# Designing an antibody against an Arthrobacter STAS/SEC14 domain-containing protein

The target is a STAS/SEC14 domain-containing protein from Arthrobacter: MAPDGHIVLVLPPGEVVTGTMAAAANDEVGRLAGIRKMPMLLVLTGVEAVTRSARTVFSSAQSLAAVAVLGMTPVDRVIANFLLGGTVQPCPTRYFSSEQEALGWLKRKSVA

The starting antibody Fv has heavy (H:) and light (L:) chains, each numbered sequentially, while target residues go unprefixed: VH: QVQLQESGPGLVKPSQTLSLTCSFSGFSLSISYQAFGWIRQPSGKGLEWLAYIVWNGDKGYNPSLKSRLTISKDTSKNQVSLKITSVTAADTAVYFCARVLFNSSDYWGQGTLVTVSS VL: DIQMTQSTSSLSASVGDRVTITCRASQRIDEQLAWYQQKPGKAVKLLIYYADELQSGVPSRFSGSGSGTDYTLTISSLQQEDFATYFCQQAQSVPWTFGQGTKLEIK

Predicted structure:
Amino acid sequence: MAPDGHIVLVLPPGEVVTGTMAAAANDEVGRLAGIRKMPMLLVLTGVEAVTRSARTVFSSAQSLAAVAVLGMTPVDRVIANFLLGGTVQPCPTRYFSSEQEALGWLKRKSVA
Amino acid sequence: QVQLQESGPGLVKPSQTLSLTCSFSGFSLSISYQAFGWIRQPSGKGLEWLAYIVWNGDKGYNPSLKSRLTISKDTSKNQVSLKITSVTAADTAVYFCARVLFNSSDYWGQGTLVTVSS
Amino acid sequence: DIQMTQSTSSLSASVGDRVTITCRASQRIDEQLAWYQQKPGKAVKLLIYYADELQSGVPSRFSGSGSGTDYTLTISSLQQEDFATYFCQQAQSVPWTFGQGTKLEIK
């Protein structure tokens, strides 16, 4: 949890993110946010892969005001594309390769 | 360089099945997460999204055409295919394949004209 | 389905002009909007995605803005090669839908 009122979720680098891991992450996010819709920085930097079940779990989350997805490499961008593509996201969601830009965007969205 | 090339029959008779193939090359990143789509444009008209496929995952279809569309892939040939069954004159269009990135099409093929005519 | 409307089907301008093309969605699309350029005999080219992010290789004279339902593409100083048809596309939900296009012609 960052001090400026957004949630930071860091996906494990070097690992495959499964539906079980995504569900556990969503439970932890729910605990941190409580009943508020919070902005979130989702760090997927260095993740090896994301499963279909993980994608489904993340796309159904409804407790967030906005999600900025942060990666660093071209591989991260392609994994983010798989995570975000083809589905209706429950809140404003956008990929960034710059943490500064991601946090700036989240700040603008935190008014909601 | 990323390149996409459509291949199609040119002319198809009504009620038949239209088959299109997209060949692609120049991808330097893992193809497992690449996504591709089909868009068409009738003469002098707007663009209509038809379908997408993620190489290792899901497919999506335009709901108005879903019963007639099948998108598929051939991993050994780096190809994506689209079939449209029971075609009519309304299916006459230029058909494009494209790479999909964040639900936008960032690289397009040149398009292939398909005419549905008796 | 989300309908995308480009109210101007044709626009005349001169080289050097500042040009603005508009696009309206039938419901909020959370800045999930792309702009494309189409020229006869050429592949369609992505210009802008996420409403305001410039695609790699696109000249900086192109920019996008907007929120909610109202979006714009701006060309700050029109060049000879910019005469084309421009389409917006919502990327919020399937089916992804396009505006009908705005043809930019030389005056």
């Amino acid at each position: 949890m960052a001090p400026d009122g957004h949630i930071v979720l860091v996906l494990p680098p070097g690992e495959v993110v499964t539906g079980t891991m995504a569900a556990a992450a969503n439970d932890e996010v729910g605990r941190l946010a409580g009943i508020r819709k919070m902005p979130m920085l989702l760090v997927l930097t260095g993740v090896e892969a994301v499963t279909r079940s993980a994608r489904t779990v993340f796309s159904s989350a409804q407790s967030l005001a906005a999600v900025a997805v942060l990666g660093m490499t071209p591989v991260d961008r392609v994994i983010a594309n798989f995570l975000l593509g083809g589905t209706v996201q429950p809140c404003p969601t956008r990929y960034f390769s710059s943490e500064q830009e991601a946090l700036g965007w989240l700040k603008r969205k935190s008014v909601a | 360089q990323v390149q996409l090339q459509e291949s199609g029959p040119g002319l198809v008779k009504p009620s038949q099945t239209l088959s299109l193939t997209c060949s692609f090359s120049g991808f330097s990143l893992s193809i497992s997460y690449q996504a591709f789509g089909w868009i068409r444009q009738p003469s002098g008209k707007g663009l209509e999204w038809l379908a997408y496929i993620v190489w290792n995952g899901d497919k999506g279809y335009n709901p108005s055409l879903k019963s007639r569309l099948t998108i598929s892939k051939d991993t050994s040939k780096n190809q994506v295919s689209l079939k449209i069954t029971s075609v009519t004159a309304a299916d006459t269009a230029v058909y494009f394949c494209a790479r999909v990135l964040f639900n936008s099409s960032d690289y397009w093929g040149q398009g292939t004209l398909v005419t549905v005519s008796s | 389905d989300i309908q995308m409307t480009q109210s101007t089907s044709s626009l005349s301008a001169s080289v050097g002009d500042r040009v603005t093309i508009t696009c309206r969605a039938s419901q909020r699309i959370d800045e999930q909007l792309a702009w494309y350029q189409q020229k006869p005999g050429k592949a369609v080219k992505l210009l802008i995605y996420y409403a305001d992010e410039l695609q790699s290789g696109v000249p900086s004279r192109f920019s996008g803005s907007g929120s909610g339902t109202d979006y714009t593409l701006t060309i700050s100083s029109l060049q000879q090669e910019d005469f084309a048809t421009y389409f917006c596309q919502q990327a919020q939900s399937v089916p992804w839908t396009f505006g009908q296009g705005t043809k930019l012609e030389i005056k």

All structures and binding effects here are computed predictions, untested by experiment.

## Candidate 1

Compared with the starting design, does H:L101Y/H:N103E improve binding? No, predicted binding declines sharply.

In CDR-H3, H:Leu101 rests against the target's Asn81, while H:Asn103 touches Gly85 and hydrogen-bonds to the Gly86 backbone. The candidate cannot be placed reliably, so its contacts are unknown. Extra bulk or a charge near the target backbone may be responsible.

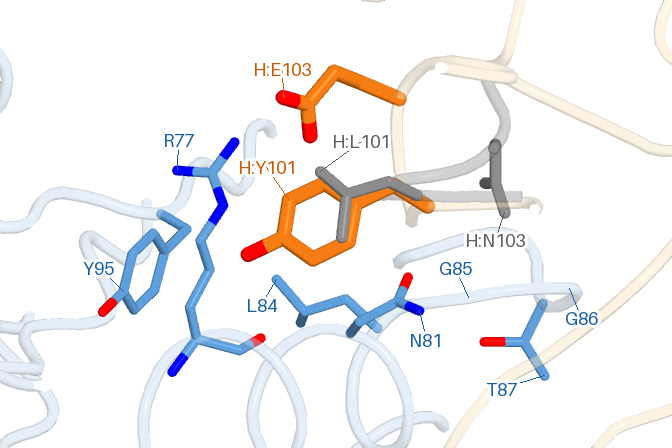
H:L101Y/H:N103E overlaid on the earlier pose near Asn81, Gly85 and Gly86, with old side chains gray, new ones orange and target residues blue. Dashes in these pictures mark polar contacts in a single prediction; the discussion ignores those that don't recur across predictions.

## Candidate 2

With H:A35S, is binding tightened or loosened? Tightened, according to the prediction.

H:Ala35 in CDR-H1 only grazes Asn81, whereas serine hydrogen-bonds to it, so the gain may come from reaching this helix residue more fully. Asn81 also trades a backbone bond with H:Val100 for one with H:Tyr33. H:A35S enters the working design.

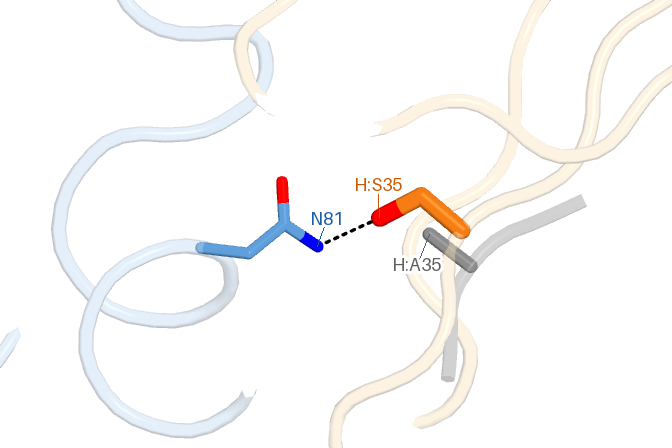
H:A35S beside the target's Asn81.

## Candidate 3

How is binding affected by H:L29S/H:F102Q? Negatively, by a large predicted margin.

H:Leu29 in CDR-H1 leans on Pro74, and H:Phe102 in CDR-H3 nestles among Arg77, Ala80, Asn81, Leu84 and Tyr95. With both made polar, no dependable binding mode emerges. Lost hydrophobic packing is a plausible cause, though neither replacement is isolated.

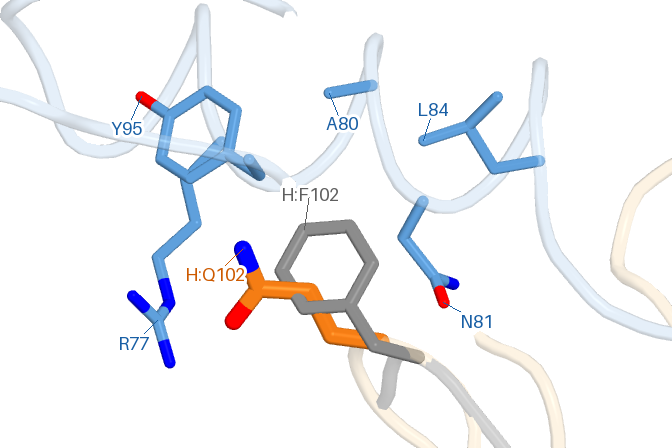
H:F102Q overlaid on the earlier pose, among Arg77, Ala80, Asn81, Leu84 and Tyr95.

## Candidate 4

Is H:N56D at least as good as the working design? Yes, predicted binding roughly matches it.

The backbone of H:Asn56 in CDR-H2 hydrogen-bonds to Arg52. Aspartate only brushes Arg52 and Phe82, forming no salt bridge, and the bonds from H:Tyr33 and H:Ser35 to Asn81 disappear. The contacts do not explain why this costs so little. The replacement is not kept.

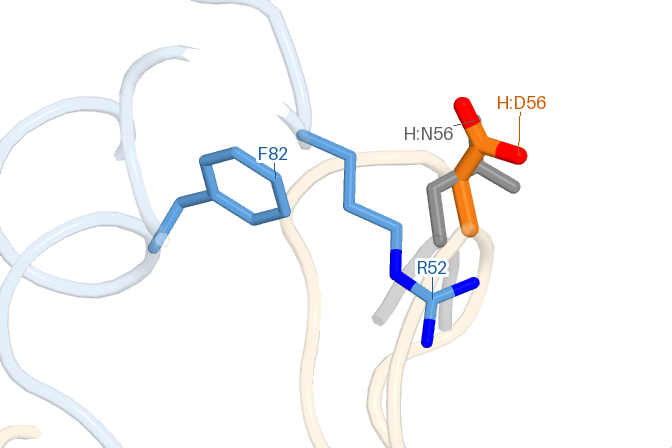
H:N56D near Arg52 and Phe82.

## Candidate 5

Is H:F102S/L:Q92E likely to hurt the interaction? Yes, it is predicted to hurt badly.

Serine is too small to fill the space H:Phe102 occupies between the target's helix and Tyr95. L:Gln92 in CDR-L3 scarcely reaches Val88, making the missing ring the likelier culprit, but there is no trustworthy complex to inspect.

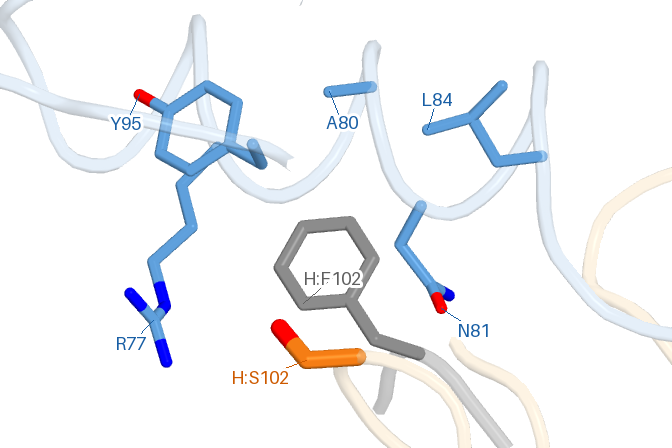
H:F102S overlaid on the earlier pose near Arg77, Leu84 and Tyr95.

## Candidate 6

Would H:Y33F/L:D52W compromise the antibody's hold? Yes, the modelled hold weakens severely.

H:Tyr33 in CDR-H1 lies against Ala49, Val78, Ile79 and Phe82 and hydrogen-bonds to the Val50 backbone. L:Asp52 in CDR-L2 forms a salt bridge with Arg94. Phenylalanine lacks the hydroxyl for that hydrogen bond, and tryptophan lacks the charge for the bridge. Either loss could matter, and the candidate's placement is uncertain.

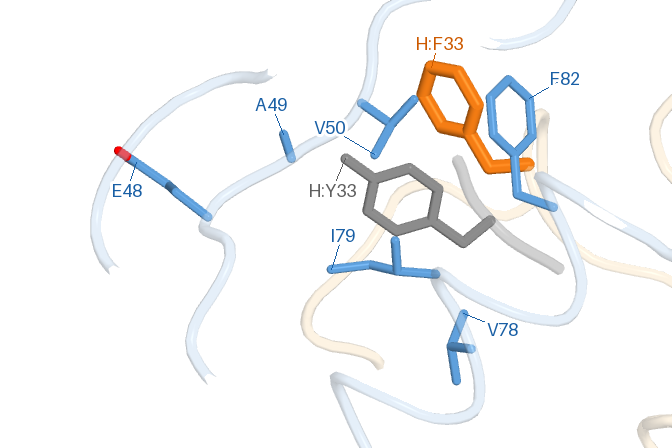
H:Y33F among Ala49, Val50, Val78, Ile79 and Phe82.

## Candidate 7

Does H:S32Y/H:D58Q improve on the working design? No, predicted binding declines.

H:Ser32 in CDR-H1 skims Phe82, and tyrosine finds no lasting contact. In CDR-H2, neutral glutamine still touches Arg55 but gives up the salt bridge made by H:Asp58. That lost charge pairing may contribute, as may the vanished bond between H:Ser35 and Asn81.

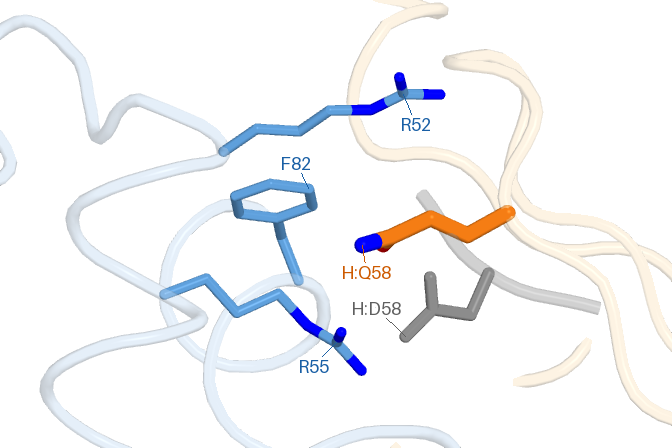
H:D58Q near Arg52, Arg55 and Phe82.

## Candidate 8

Does H:L29D/H:Y33F tighten or loosen binding? It loosens it greatly, by the look of the prediction.

Aspartate puts a charge where H:Leu29 meets nonpolar Pro74, and phenylalanine again removes the hydroxyl that bonds to Val50. No convincing complex results. Both candidates carrying H:Y33F fare poorly, but each has a second replacement that could share the blame.

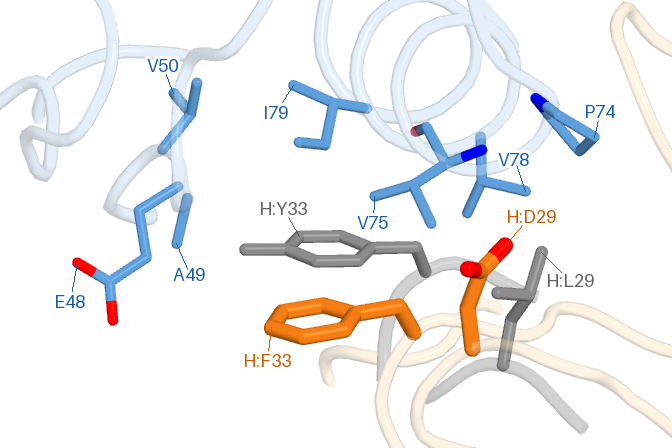
H:L29D/H:Y33F near Val50, Pro74, Val75 and Val78.

## Candidate 9

What does H:F102Y/L:D52W do to binding? The predicted effect is strongly negative.

Tyrosine adds a hydroxyl to the closely surrounded ring of H:Phe102, while tryptophan removes a negative charge facing Arg94. The ring's site may tolerate a polar tip poorly, but without a reliable structure that remains a guess.

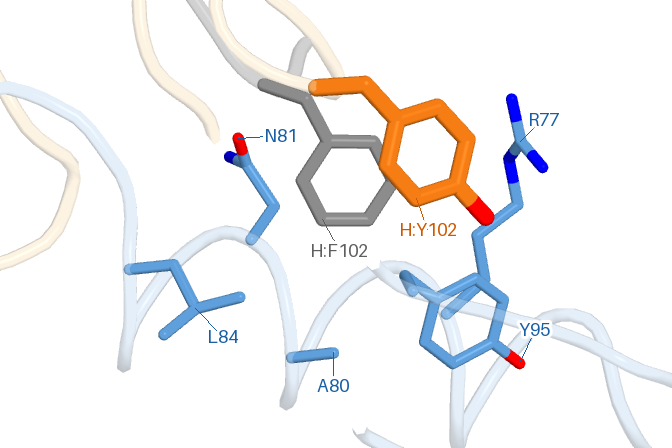
H:F102Y overlaid on the earlier pose near Arg77, Leu84 and Tyr95.

## Candidate 10

Does L:D30H clear the bar set by the working design? Yes, it about matches it in predicted binding.

L:Asp30 in CDR-L1 touches Pro92, and histidine spreads across Pro90, Cys91 and Pro92. The light chain gains hydrogen bonds to Arg94 and Gln89, but H:Tyr52 and L:Trp96 lose contacts with Gly86. These shifts may cancel out, and the aspartate stays.

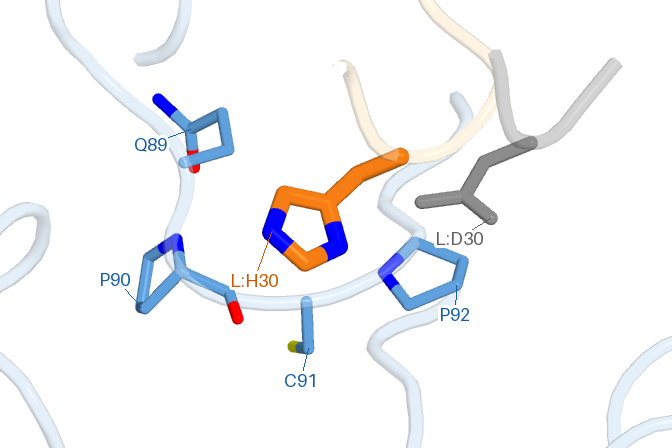
L:D30H beside Gln89, Pro90, Cys91 and Pro92.

## Candidate 11

Is H:S35I/H:N56Q likely to harm the interaction? No, it is predicted to help.

H:Ile35 exchanges serine's hydrogen bond for packing against Asn81 and Gly85, suggesting that filling this space matters more than polarity. H:Gln56 loses the backbone bond to Arg52 and only grazes it and Phe82. Elsewhere, H:Leu29 reaches Val75 and H:Val100 regains its bond to Asn81. Neither replacement can claim the gain alone, and both enter the working design.

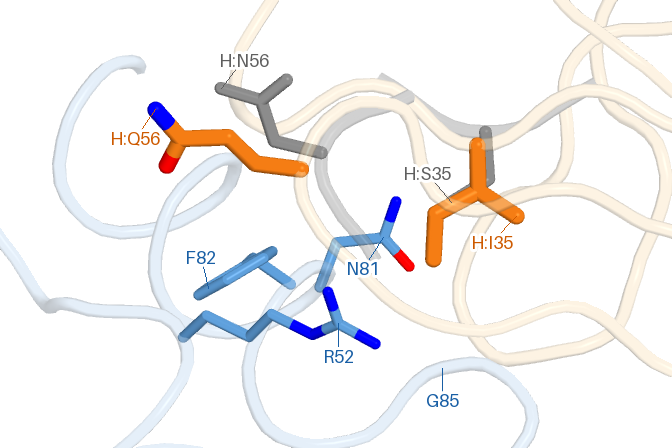
H:S35I/H:N56Q with Arg52, Asn81, Phe82 and Gly85.

## Candidate 12

Would H:L101P/H:F102E weaken the hold on the target? Yes, the expected loss is large.

Proline restricts the CDR-H3 backbone where H:Leu101 meets Asn81, and glutamate brings charge into the ring's site beside Ala80 and Leu84. Either could unsettle the loop, and no credible bound arrangement is found.

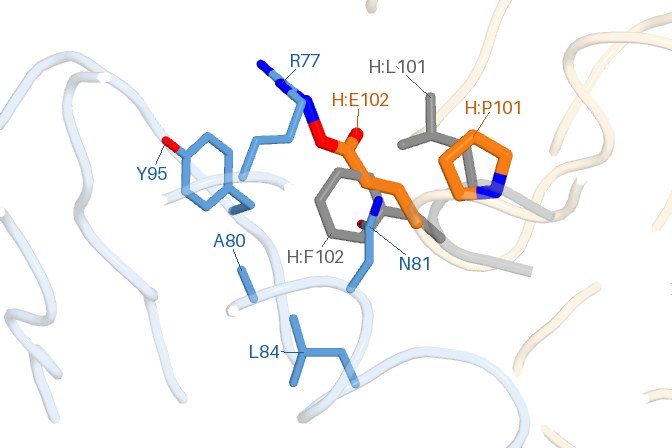
H:L101P/H:F102E near Arg77, Asn81, Leu84 and Tyr95.

## Candidate 13

Does H:Y33I/H:F102Y bind better than the working design? No, computed binding falls steeply.

H:Ile33 keeps Val78 and Phe82 but loses Ala49, Ile79 and the bond to Val50. H:Tyr102 retains phenylalanine's contacts and adds a hydrogen bond to the Arg77 backbone. The visible losses center on H:Ile33, although burying the new hydroxyl could carry its own cost.

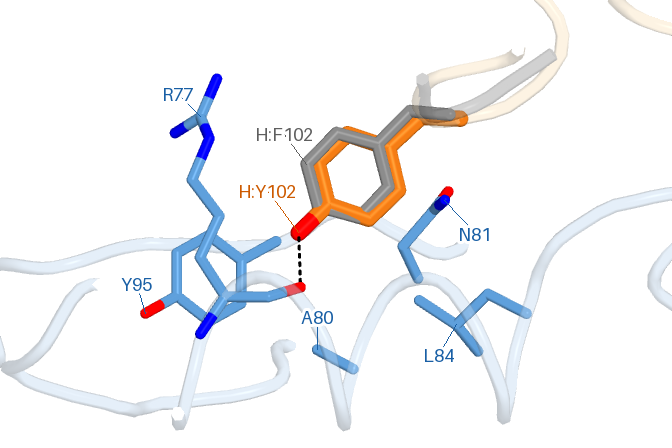
H:F102Y among Arg77, Ala80, Asn81, Leu84 and Tyr95.

## Candidate 14

With H:S30L/H:S105F, is binding tighter or looser? Tighter, as modelled.

Neither serine has a steady target contact. H:Leu30 in CDR-H1 now settles against Val75 and Val78, extending hydrophobic coverage of the helix, while H:Phe105 in CDR-H3 still finds no partner. H:Asn103 also gains a bond to the Leu84 backbone. Leucine offers the simpler explanation, but phenylalanine might help indirectly by shaping its loop. Both join the working design.

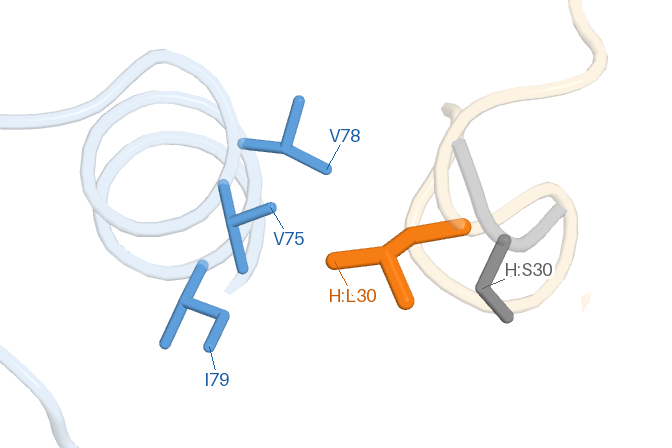
H:S30L beside Val75, Val78 and Ile79.

## Candidate 15

How does binding respond to H:Y33I/H:N103L? Negatively, the prediction says.

Isoleucine preserves packing with Val78, Ile79 and Phe82, and leucine still touches Gly85. Neither side chain can hydrogen-bond, however, so the links to the backbones of Val50, Leu84 and Gly86 disappear. H:Asp58 also loses its bridge to Arg52. Packing alone seems a poor substitute for these polar contacts.

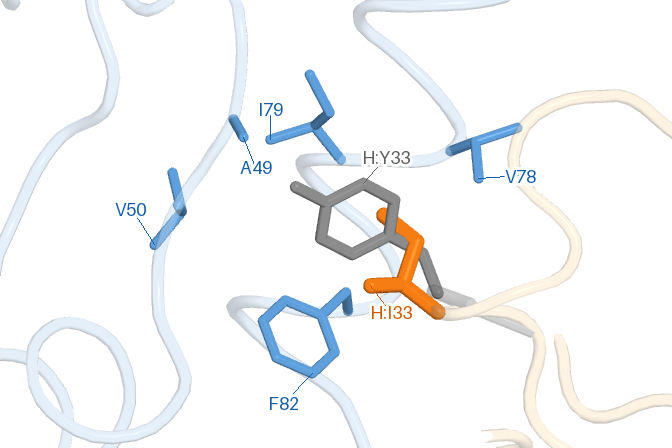
H:Y33I among Val50, Val78, Ile79 and Phe82.

## Candidate 16

Does H:F102E measure up to the working design? No, its predicted binding falls far short.

Glutamate keeps the backbone bond to Asn81 and forms a salt bridge with Arg77, but all the ring's packing is gone. This single replacement isolates the importance of H:Phe102 and suggests that a charge pair cannot repay the loss of a well-fitted hydrophobic group.

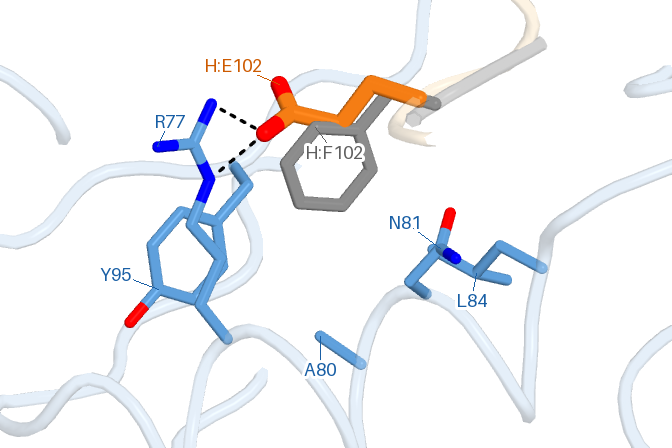
H:F102E among Arg77, Ala80, Asn81, Leu84 and Tyr95.

## Candidate 17

Should we expect H:V54G/L:V94L to hurt the interaction? Yes, the modelled interaction weakens.

H:Val54 in CDR-H2 presses against Phe82, a contact glycine does not keep. In CDR-L3, leucine skims Gly86 just as L:Val94 does. Lost packing or added flexibility in CDR-H2 is therefore the more plausible cause.

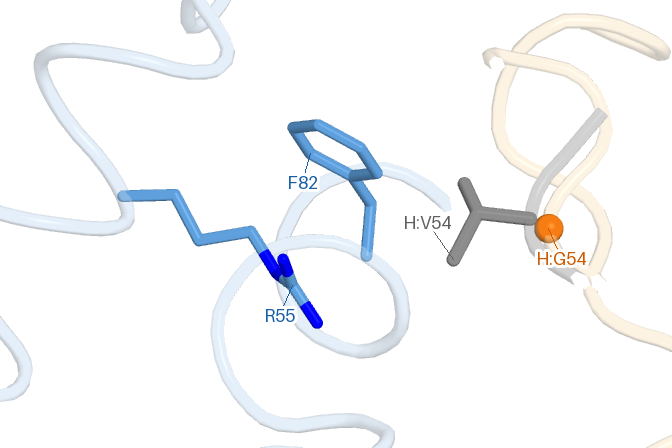
H:V54G near Arg55 and Phe82.

## Candidate 18

Would H:D58W compromise the antibody's grip? Yes, it is predicted to.

H:Asp58 forms salt bridges with Arg52 and Arg55, whereas tryptophan merely lies against Arg55. H:Tyr33 also loses Val78, and H:Asn103 its bond to Leu84. Together with the earlier glutamine candidate, this suggests that the arginines favor a negative charge over neutral contact.

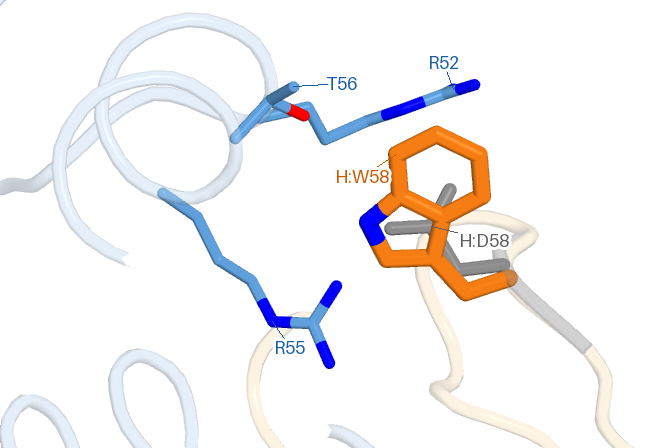
H:D58W near Arg52, Arg55 and Thr56.

## What this target wants

Candidate 14 is the best overall, carrying H:S30L/H:A35I/H:N56Q/H:S105F relative to the start and predicted to bind far better: VH: QVQLQESGPGLVKPSQTLSLTCSFSGFSLLISYQIFGWIRQPSGKGLEWLAYIVWQGDKGYNPSLKSRLTISKDTSKNQVSLKITSVTAADTAVYFCARVLFNSFDYWGQGTLVTVSS VL: DIQMTQSTSSLSASVGDRVTITCRASQRIDEQLAWYQQKPGKAVKLLIYYADELQSGVPSRFSGSGSGTDYTLTISSLQQEDFATYFCQQAQSVPWTFGQGTKLEIK

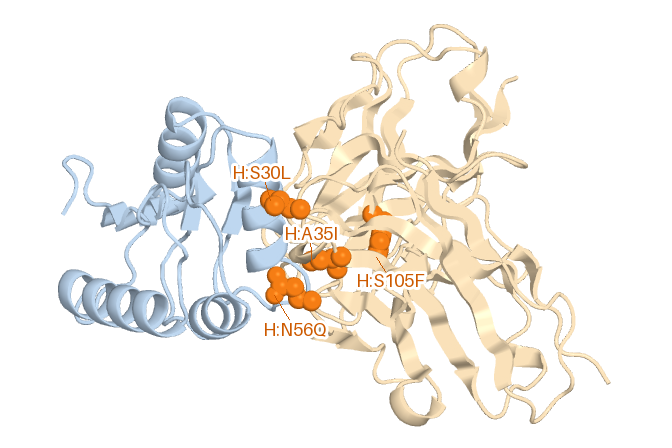
The whole final complex, with the target pale blue, the antibody pale orange and side chains differing from the start as orange spheres.

The predictions favor heavy-chain packing along the target helix from Pro74 to Leu84. Phenylalanine at H:102 is the best-supported anchor. Tyrosine at H:33 appears to complement it by combining packing with a bond to Val50, although that evidence comes from paired replacements. Leucines at H:29 and H:30, isoleucine at H:35 and valine at H:54 provide hydrophobic cover from Pro74 to Gly85.

Around this core, the predictions favor aspartate at H:58, facing Arg52 and Arg55, and asparagine at H:103, bonding to the target backbone. The light chain keeps acidic residues opposite Arg94 and Lys109, though their individual worth is untested.

The predictions discourage small or polar side chains at H:102, stripping away the hydrogen-bonding groups at H:33 and H:103, and neutralizing H:58. A new hydrogen bond or salt bridge should always be weighed against the packing it displaces.